The starting design was a 116-residue nanobody set against a Bacillus protein annotated as group-specific protein, of which this sequence may be one domain. It lay across the target's strands and an adjoining loop. All structures and binding effects described here came from a model, and none should be taken as an experimental result.

Target sequence: MFKKIGVITLLFFLLSTNAFANTNKQIEVFDCKKEMVVQKQSLDAAIQKEAVQYAESITGPFKNLNVVPKDGHMIKIPLSKPVPITNQWLHTTIDEVLILLPLNEKPYIMLYDDENNPHFYYVKGDPKILLKQMNVKL

Starting nanobody: EVQLVESGGGLVQPGRSLTLSCAASGFTLSNLFSGWYRQAPGKQRELVAAILGGSTDYADSVKGRFTISRDNAKNSIYLQMNSLRPEDTALYYCAALDFGPLKVYWGQGTQVTVSS

In silico complex, binder last:
Amino acid sequence: MFKKIGVITLLFFLLSTNAFANTNKQIEVFDCKKEMVVQKQSLDAAIQKEAVQYAESITGPFKNLNVVPKDGHMIKIPLSKPVPITNQWLHTTIDEVLILLPLNEKPYIMLYDDENNPHFYYVKGDPKILLKQMNVKL
Amino acid sequence: EVQLVESGGGLVQPGRSLTLSCAASGFTLSNLFSGWYRQAPGKQRELVAAILGGSTDYADSVKGRFTISRDNAKNSIYLQMNSLRPEDTALYYCAALDFGPLKVYWGQGTQVTVSS
Repeated sequence: MFKKIGVITLLFFLLSTNAFANTNKQIEVFDCKKEMVVQKQSLDAAIQKEAVQYAESITGPFKNLNVVPKDGHMIKIPLSKPVPITNQWLHTTIDEVLILLPLNEKPYIMLYDDENNPHFYYVKGDPKILLKQMNVKL
Repeated sequence: EVQLVESGGGLVQPGRSLTLSCAASGFTLSNLFSGWYRQAPGKQRELVAAILGGSTDYADSVKGRFTISRDNAKNSIYLQMNSLRPEDTALYYCAALDFGPLKVYWGQGTQVTVSS
């Protein structure tokens, strides 16, 4: 009885949260431990510019295929204008940057190529500053 | 409807093999991060094997014994589990993550029990 009720409740909760995730282009913050989007906001020119700077400053590929942090945050930053990225690893036009901010580990980003294949990279700078800039409650 | 459905679990003796299957419906797996997680009683859920594009990775505890694969035509992933041990006993979940909408899909799980 309780197992079936628990499963139904979980599925209902997930369905409820999904209804609002993709209605408009929004900056979204995902809490990896809670496994849910915990904050959304309208596109912000300064945050987009910062995300583009990270995407233009790739230092190398992310080495671990366990690409989803167990704890920490992911920040999805859509771009109002597509940006070409060309380097030794990637030749594509991007329309969003995903920032991955694991707890106590080096940040990285994800970019889609033209075939919608995700690619993960380390970058210059300190993307964790975005959590403070966006007032993400930790 | 969007679903991941696992099958192939069961009770097996140590040293034997099982193949788990996971079929996706309502969405396409081929570009998604997907994989197998497991949760033993009283323990946290852990990633066992993952596949993204043509690349795979494994937890250290299963390397050399478990193999993940994907069949894009069947929209399915599989876990071949060889040389099973009692500590592999767990509820095994198929999962996929679509980074576009930041959406996680979970199956309901299939039980694997390794015992004499």

Numbering runs sequentially along each chain and follows no antibody scheme. The binder's CDR3 laid Phe99 and Leu102 on a largely hydrophobic surface, while the backbone of its Gly100 hydrogen-bonded to target Lys76 and Tyr112. Phe33 of CDR1 and Asp57 of CDR2 met the target loop from Leu65 to Val68, and framework residues Arg45 and Trp106 engaged target Glu35.

## Step 1: P101V

Were the binder to take on P101V in CDR3, the model predicted, binding would improve. Proline and valine alike only grazed target Glu28 and Lys76, so direct contacts did not explain the gain. The binder's neighbouring Leu102 traded target Leu98 for Val37, suggesting that the loop settled differently without proline's ring. This variant became the running best.

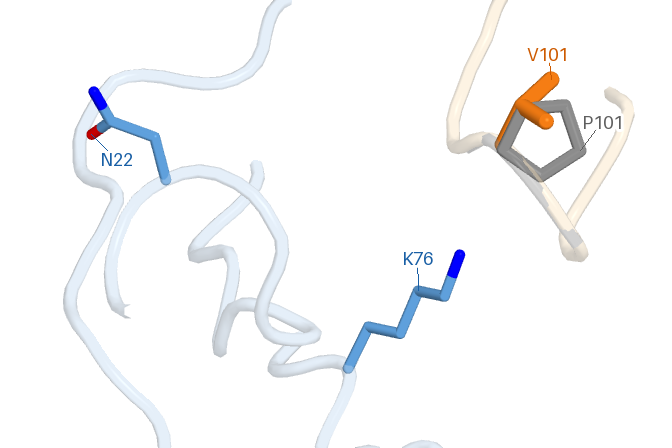
P101V beside target Asn22 and Lys76, with the old side chain gray, the new one orange and target residues blue. Each close-up shows one of several predicted models, with close polar atoms joined by dashes; a bond that most other predictions lack is treated as absent in the text.

## Step 2: G100L

With G100L included in CDR3, the binder was expected to underperform the running best. Leucine kept the backbone hydrogen bond to target Lys76 but lost the one to Tyr112, resting against that residue instead. Binder Asn31 also lost its bond to the backbone of target Asn116. A side chain here probably hindered the close approach that glycine allowed.

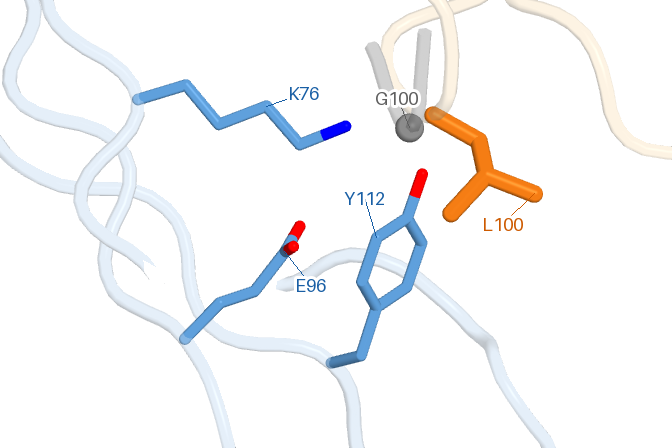
G100L with target Lys76, Glu96 and Tyr112.

## Step 3: V101D

Benchmarked against the running best, the V101D variant ranked lower for predicted binding. Valine had skimmed target Glu28 and Lys76, whereas aspartate brushed only Lys76 and formed no salt bridge with it. Such faint contacts explained little, though a negative charge near Glu28 may have been unwelcome.

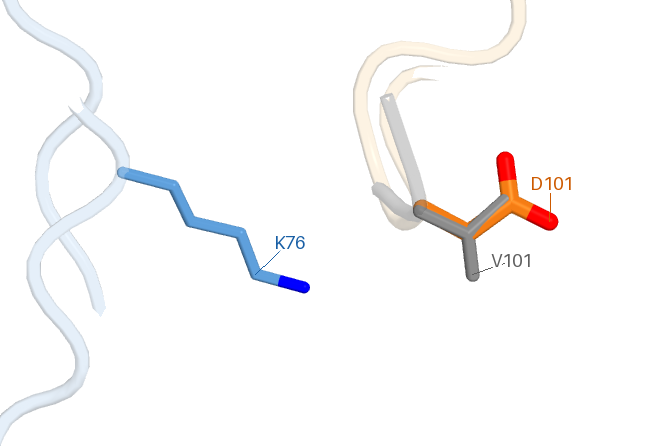
V101D next to target Lys76.

## Step 4: V104R

The model estimated that V104R, late in CDR3, boosted binding. Valine had leaned on target Phe30 and Glu35, and arginine exchanged that packing for a salt bridge to Glu35. A long, positive side chain plausibly suited this acidic spot better than a short nonpolar one. The substitution joined P101V in the running best.

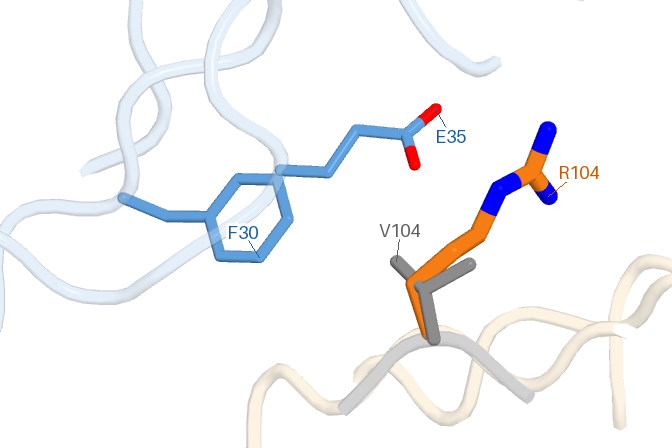
V104R with target Phe30 and Glu35.

## Step 5: L102V

For the L102V variant, the computed binding was far worse. In the running best, this CDR3 leucine lay against target Phe30, Val37 and Lys76. With valine, the model could not place the binder reliably, so there were no new contacts to interpret. Valine is shorter and branches closer to the backbone, and it may have failed to reach that surface.

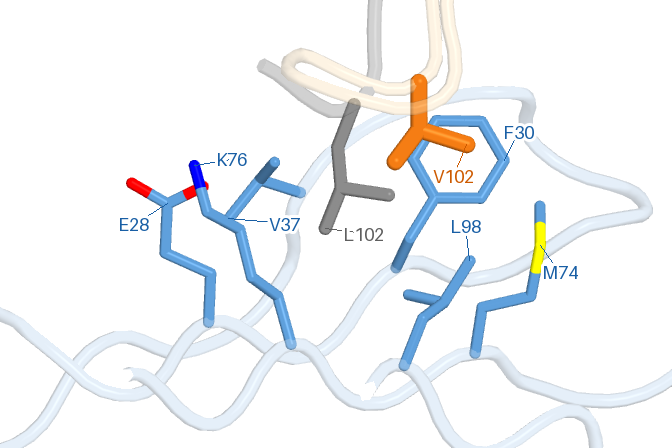
L102V among target Glu28, Phe30, Val37, Met74, Lys76 and Leu98.

## Step 6: L52H

Were CDR2 to take on L52H, the predicted result would be a loss of binding. In the running best, leucine touched target Val67, while histidine sat against target Phe120 instead. Both partners are hydrophobic, and the more polar imidazole ring was probably a poorer match for them.

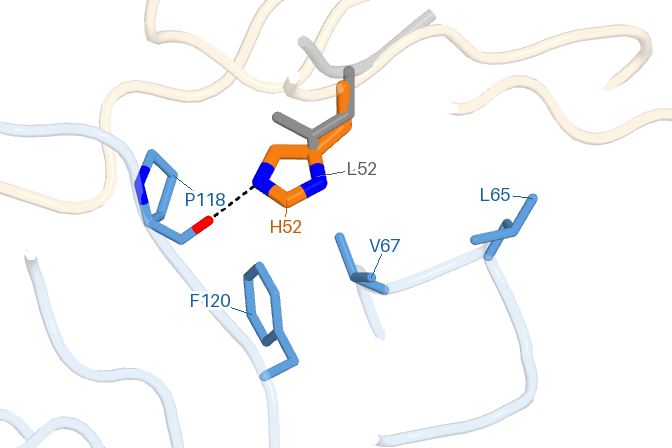
L52H with target Leu65, Val67, Pro118 and Phe120.

## Step 7: L52R

As long as it carried L52R, the binder was predicted to fall far short of the running best. Arginine kept the contact with target Val67, added Phe120 and hydrogen-bonded to the backbone of Asn64. Elsewhere, binder Phe99 came off target Val67, and binder Trp106 no longer packed against target Glu35. Those losses, and the cost of putting a charge among hydrophobic residues, presumably outweighed the new bond.

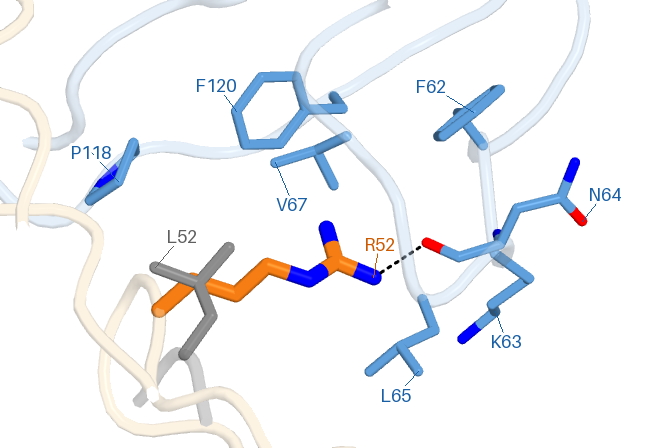
L52R near target Asn64, Val67, Pro118 and Phe120.

## Step 8: F33I

Set against the running best, the F33I variant ranked lower for modelled binding. The CDR1 phenylalanine had spanned target Asn66, Val67 and Val68, but isoleucine reached only Val67. Binder Arg104 also gave up its salt bridge to target Glu35 and picked up a contact with Val68. A broad, flat ring seemed to cover this loop better than a smaller branched side chain.

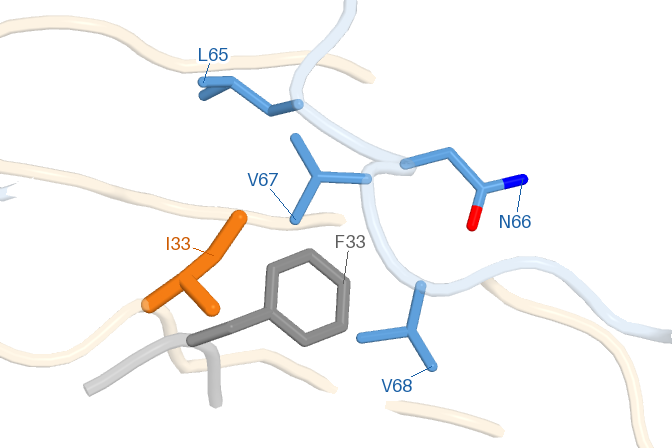
F33I against the target loop from Leu65 to Val68.

## Step 9: F33R and R104T

The model estimated that F33R and R104T together sharply diminished binding. Of the three loop residues that phenylalanine had covered, binder Arg33 retained only target Val68. Binder Thr104 made no lasting contact, leaving nothing in place of arginine's salt bridge to target Glu35. Two parts of the interface had thinned at once, and this step alone could not divide the cost between them.

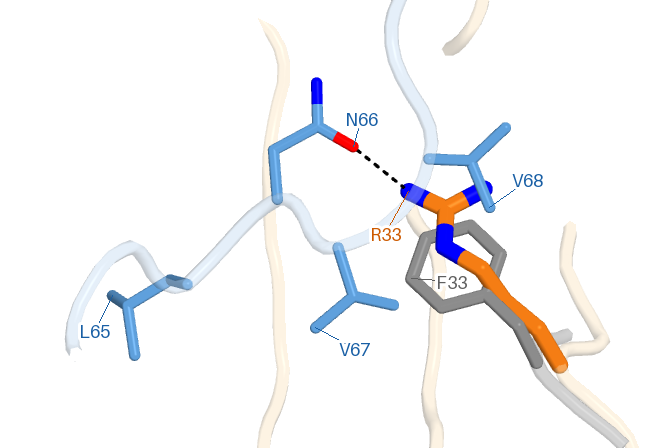
F33R with target Leu65, Asn66, Val67 and Val68.

## Step 10: L102W

For the L102W variant, the interface was predicted to bind far worse. Tryptophan kept leucine's contacts with target Phe30, Val37 and Lys76, added Met74 and Leu98, and hydrogen-bonded to Glu28. Despite some other new bonds, however, the binder lost those from its Gly100 to target Tyr112 and from its Trp106 to target Glu35, and its Phe33 left target Val68. The indole probably won its extra contacts by unseating other parts of the binder. Together with the valine result, this pointed to a site sized for leucine.

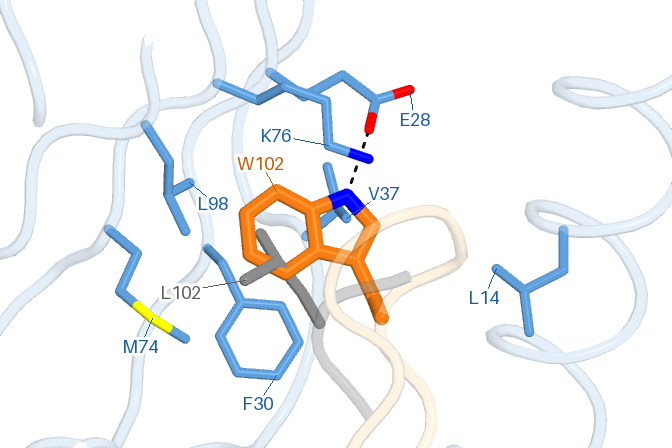
L102W among target Glu28, Phe30, Val37, Met74, Lys76 and Leu98.

## Step 11: F99W

Were the binder to adopt F99W, the expected result would be a large loss of binding. This CDR3 phenylalanine sat at the heart of the interface, touching target Val67, Val68, Met74, Leu98, Met110 and Phe120. Tryptophan retained all but Met74, yet the hydrogen bond from binder Gly100 to target Tyr112 and the salt bridge from binder Arg104 to target Glu35 both disappeared. The pocket apparently could not accept the larger ring without disturbing the rest of CDR3.

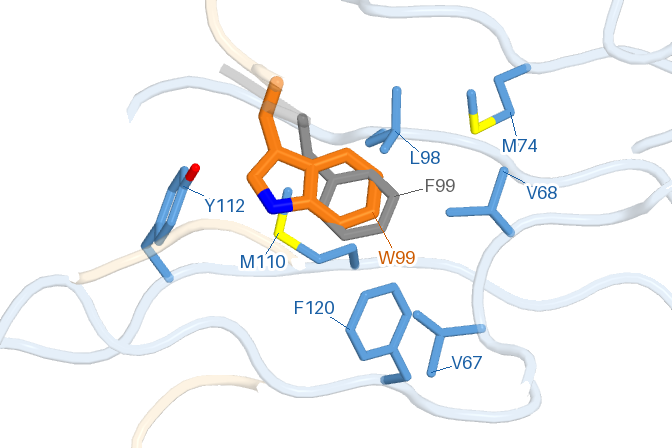
F99W with target Val67, Val68, Met74, Leu98, Met110, Tyr112 and Phe120.

## Step 12: R104T

With R104T as its only new substitution, the binder was predicted to trail the running best by a wide margin. The salt bridge to target Glu35 was gone, and threonine found no stable partner. Packing was also lost between binder Trp106 and target Glu35, and between binder Phe33 and target Val68. R104T was thus enough for a large loss like that of step 9, although this did not show F33R to be harmless.

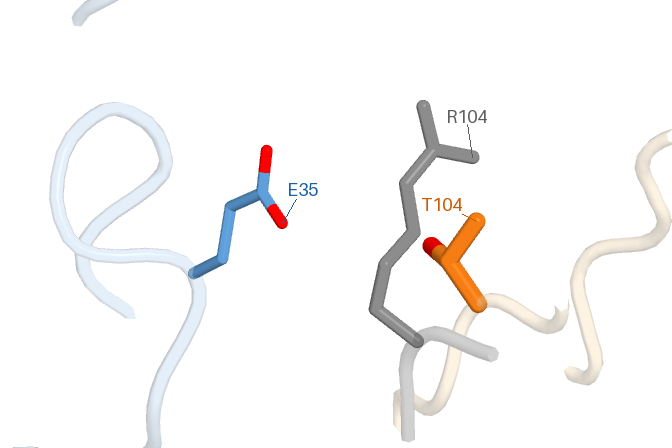
R104T beside target Glu35.

## Step 13: R104Q

Compared with the running best, the R104Q variant ranked lower for computed binding. Glutamine is fairly long and polar but uncharged, and in place of the salt bridge it made only glancing contact with target Phe30 and Glu35. The binder's framework Arg45 paired with Glu35 instead, which may have made the loss milder than with threonine. Arginine had now ranked above three neutral residues here, implying that its charge mattered.

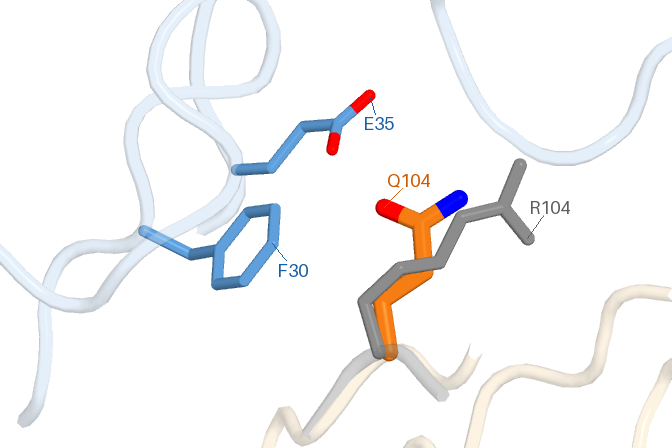
R104Q with target Phe30 and Glu35.

## Step 14: F99L

By the model's estimate, F99L greatly diminished binding. Leucine still reached Met74, Leu98 and Met110 on the target's strands, but lost Phe120 and the loop residues Val67 and Val68. Hydrophobicity alone was evidently insufficient. Phenylalanine appeared large enough to bridge strands and loop, without the disruption that accompanied tryptophan.

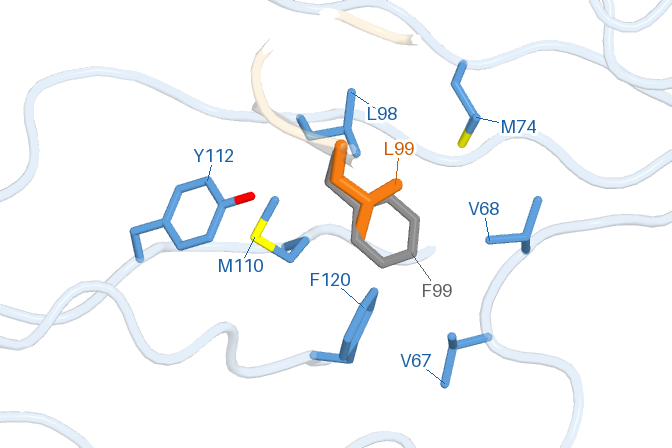
F99L amid target Val67, Val68, Met74, Leu98, Met110, Tyr112 and Phe120.

## Step 15: L97R and L102M

For the variant combining L97R and L102M in CDR3, modelled binding was far worse. Binder Arg97 kept leucine's contact with target Val68 and added a salt bridge to Glu35, while binder Trp106 lost both its hydrogen bond and its packing with that glutamate. Binder Met102 stayed on target Phe30 but swapped Val37 and Lys76 for Met74 and Leu98. The new arginine may have displaced the tryptophan, or methionine may have fitted poorly; neither substitution was tried alone.

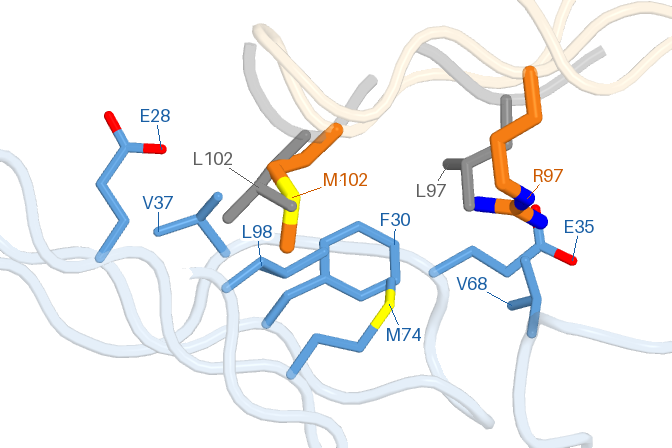
L97R and L102M with target Phe30, Glu35, Val37, Val68, Met74 and Leu98.

## Step 16: G53S and D57Y

Were CDR2 to take on both G53S and D57Y, the predicted result would be an improvement in binding. Glycine had made no consistent contact, and serine just brushed target Asn117 and Pro118. Aspartate had touched only target Leu65, whereas tyrosine covered Leu65 and Asn66. An aromatic ring is a plausibly better neighbour for leucine than a carboxylate is, but the gain could be credited only to the pair. Both were carried forward.

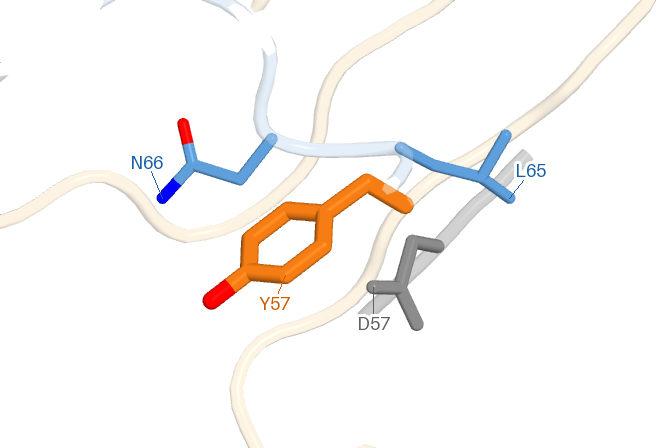
D57Y against target Leu65 and Asn66.

## The overall best

The best design of the series carried G53S, D57Y, P101V and V104R. It ranked far above the start for predicted binding, and its interface was modelled with confidence.

Final nanobody: EVQLVESGGGLVQPGRSLTLSCAASGFTLSNLFSGWYRQAPGKQRELVAAILSGSTYYADSVKGRFTISRDNAKNSIYLQMNSLRPEDTALYYCAALDFGVLKRYWGQGTQVTVSS

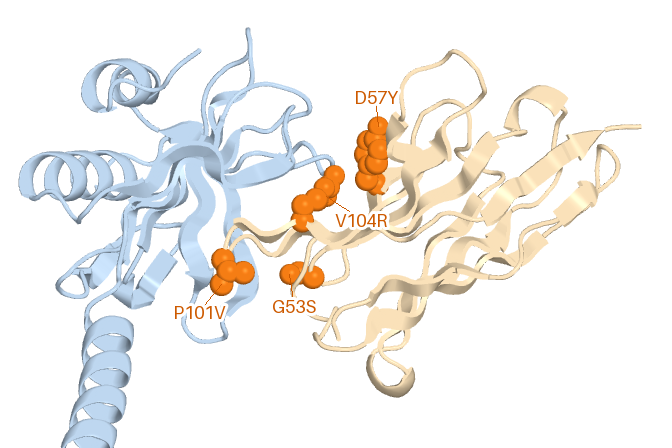
The whole final complex, with the target pale blue, the binder pale orange and the side chains that differ from the start as orange spheres.

## What this target wants from a binder

The predictions favored a closely fitted hydrophobic centre in CDR3, with phenylalanine at binder position 99 bridging the target's strands and loop, and leucine at 102 against target Phe30, Val37 and Lys76. Between them they preferred glycine at 100, whose backbone bonded to target Lys76 and Tyr112, and valine over proline or aspartate at 101.

Around that centre, they favored arginine at binder position 104, sharing target Glu35 with the binder's Trp106. Toward the target loop, they preferred phenylalanine at binder position 33, leucine at 52, and tyrosine at 57 in company with serine at 53.

They argued against shrinking or enlarging the side chains at 99 and 102, adding bulk at 100, removing the ring at 33, putting polar or charged residues at 52, or neutralizing 104. Extra contacts at one position were a poor guide to predicted binding when established ones were lost elsewhere.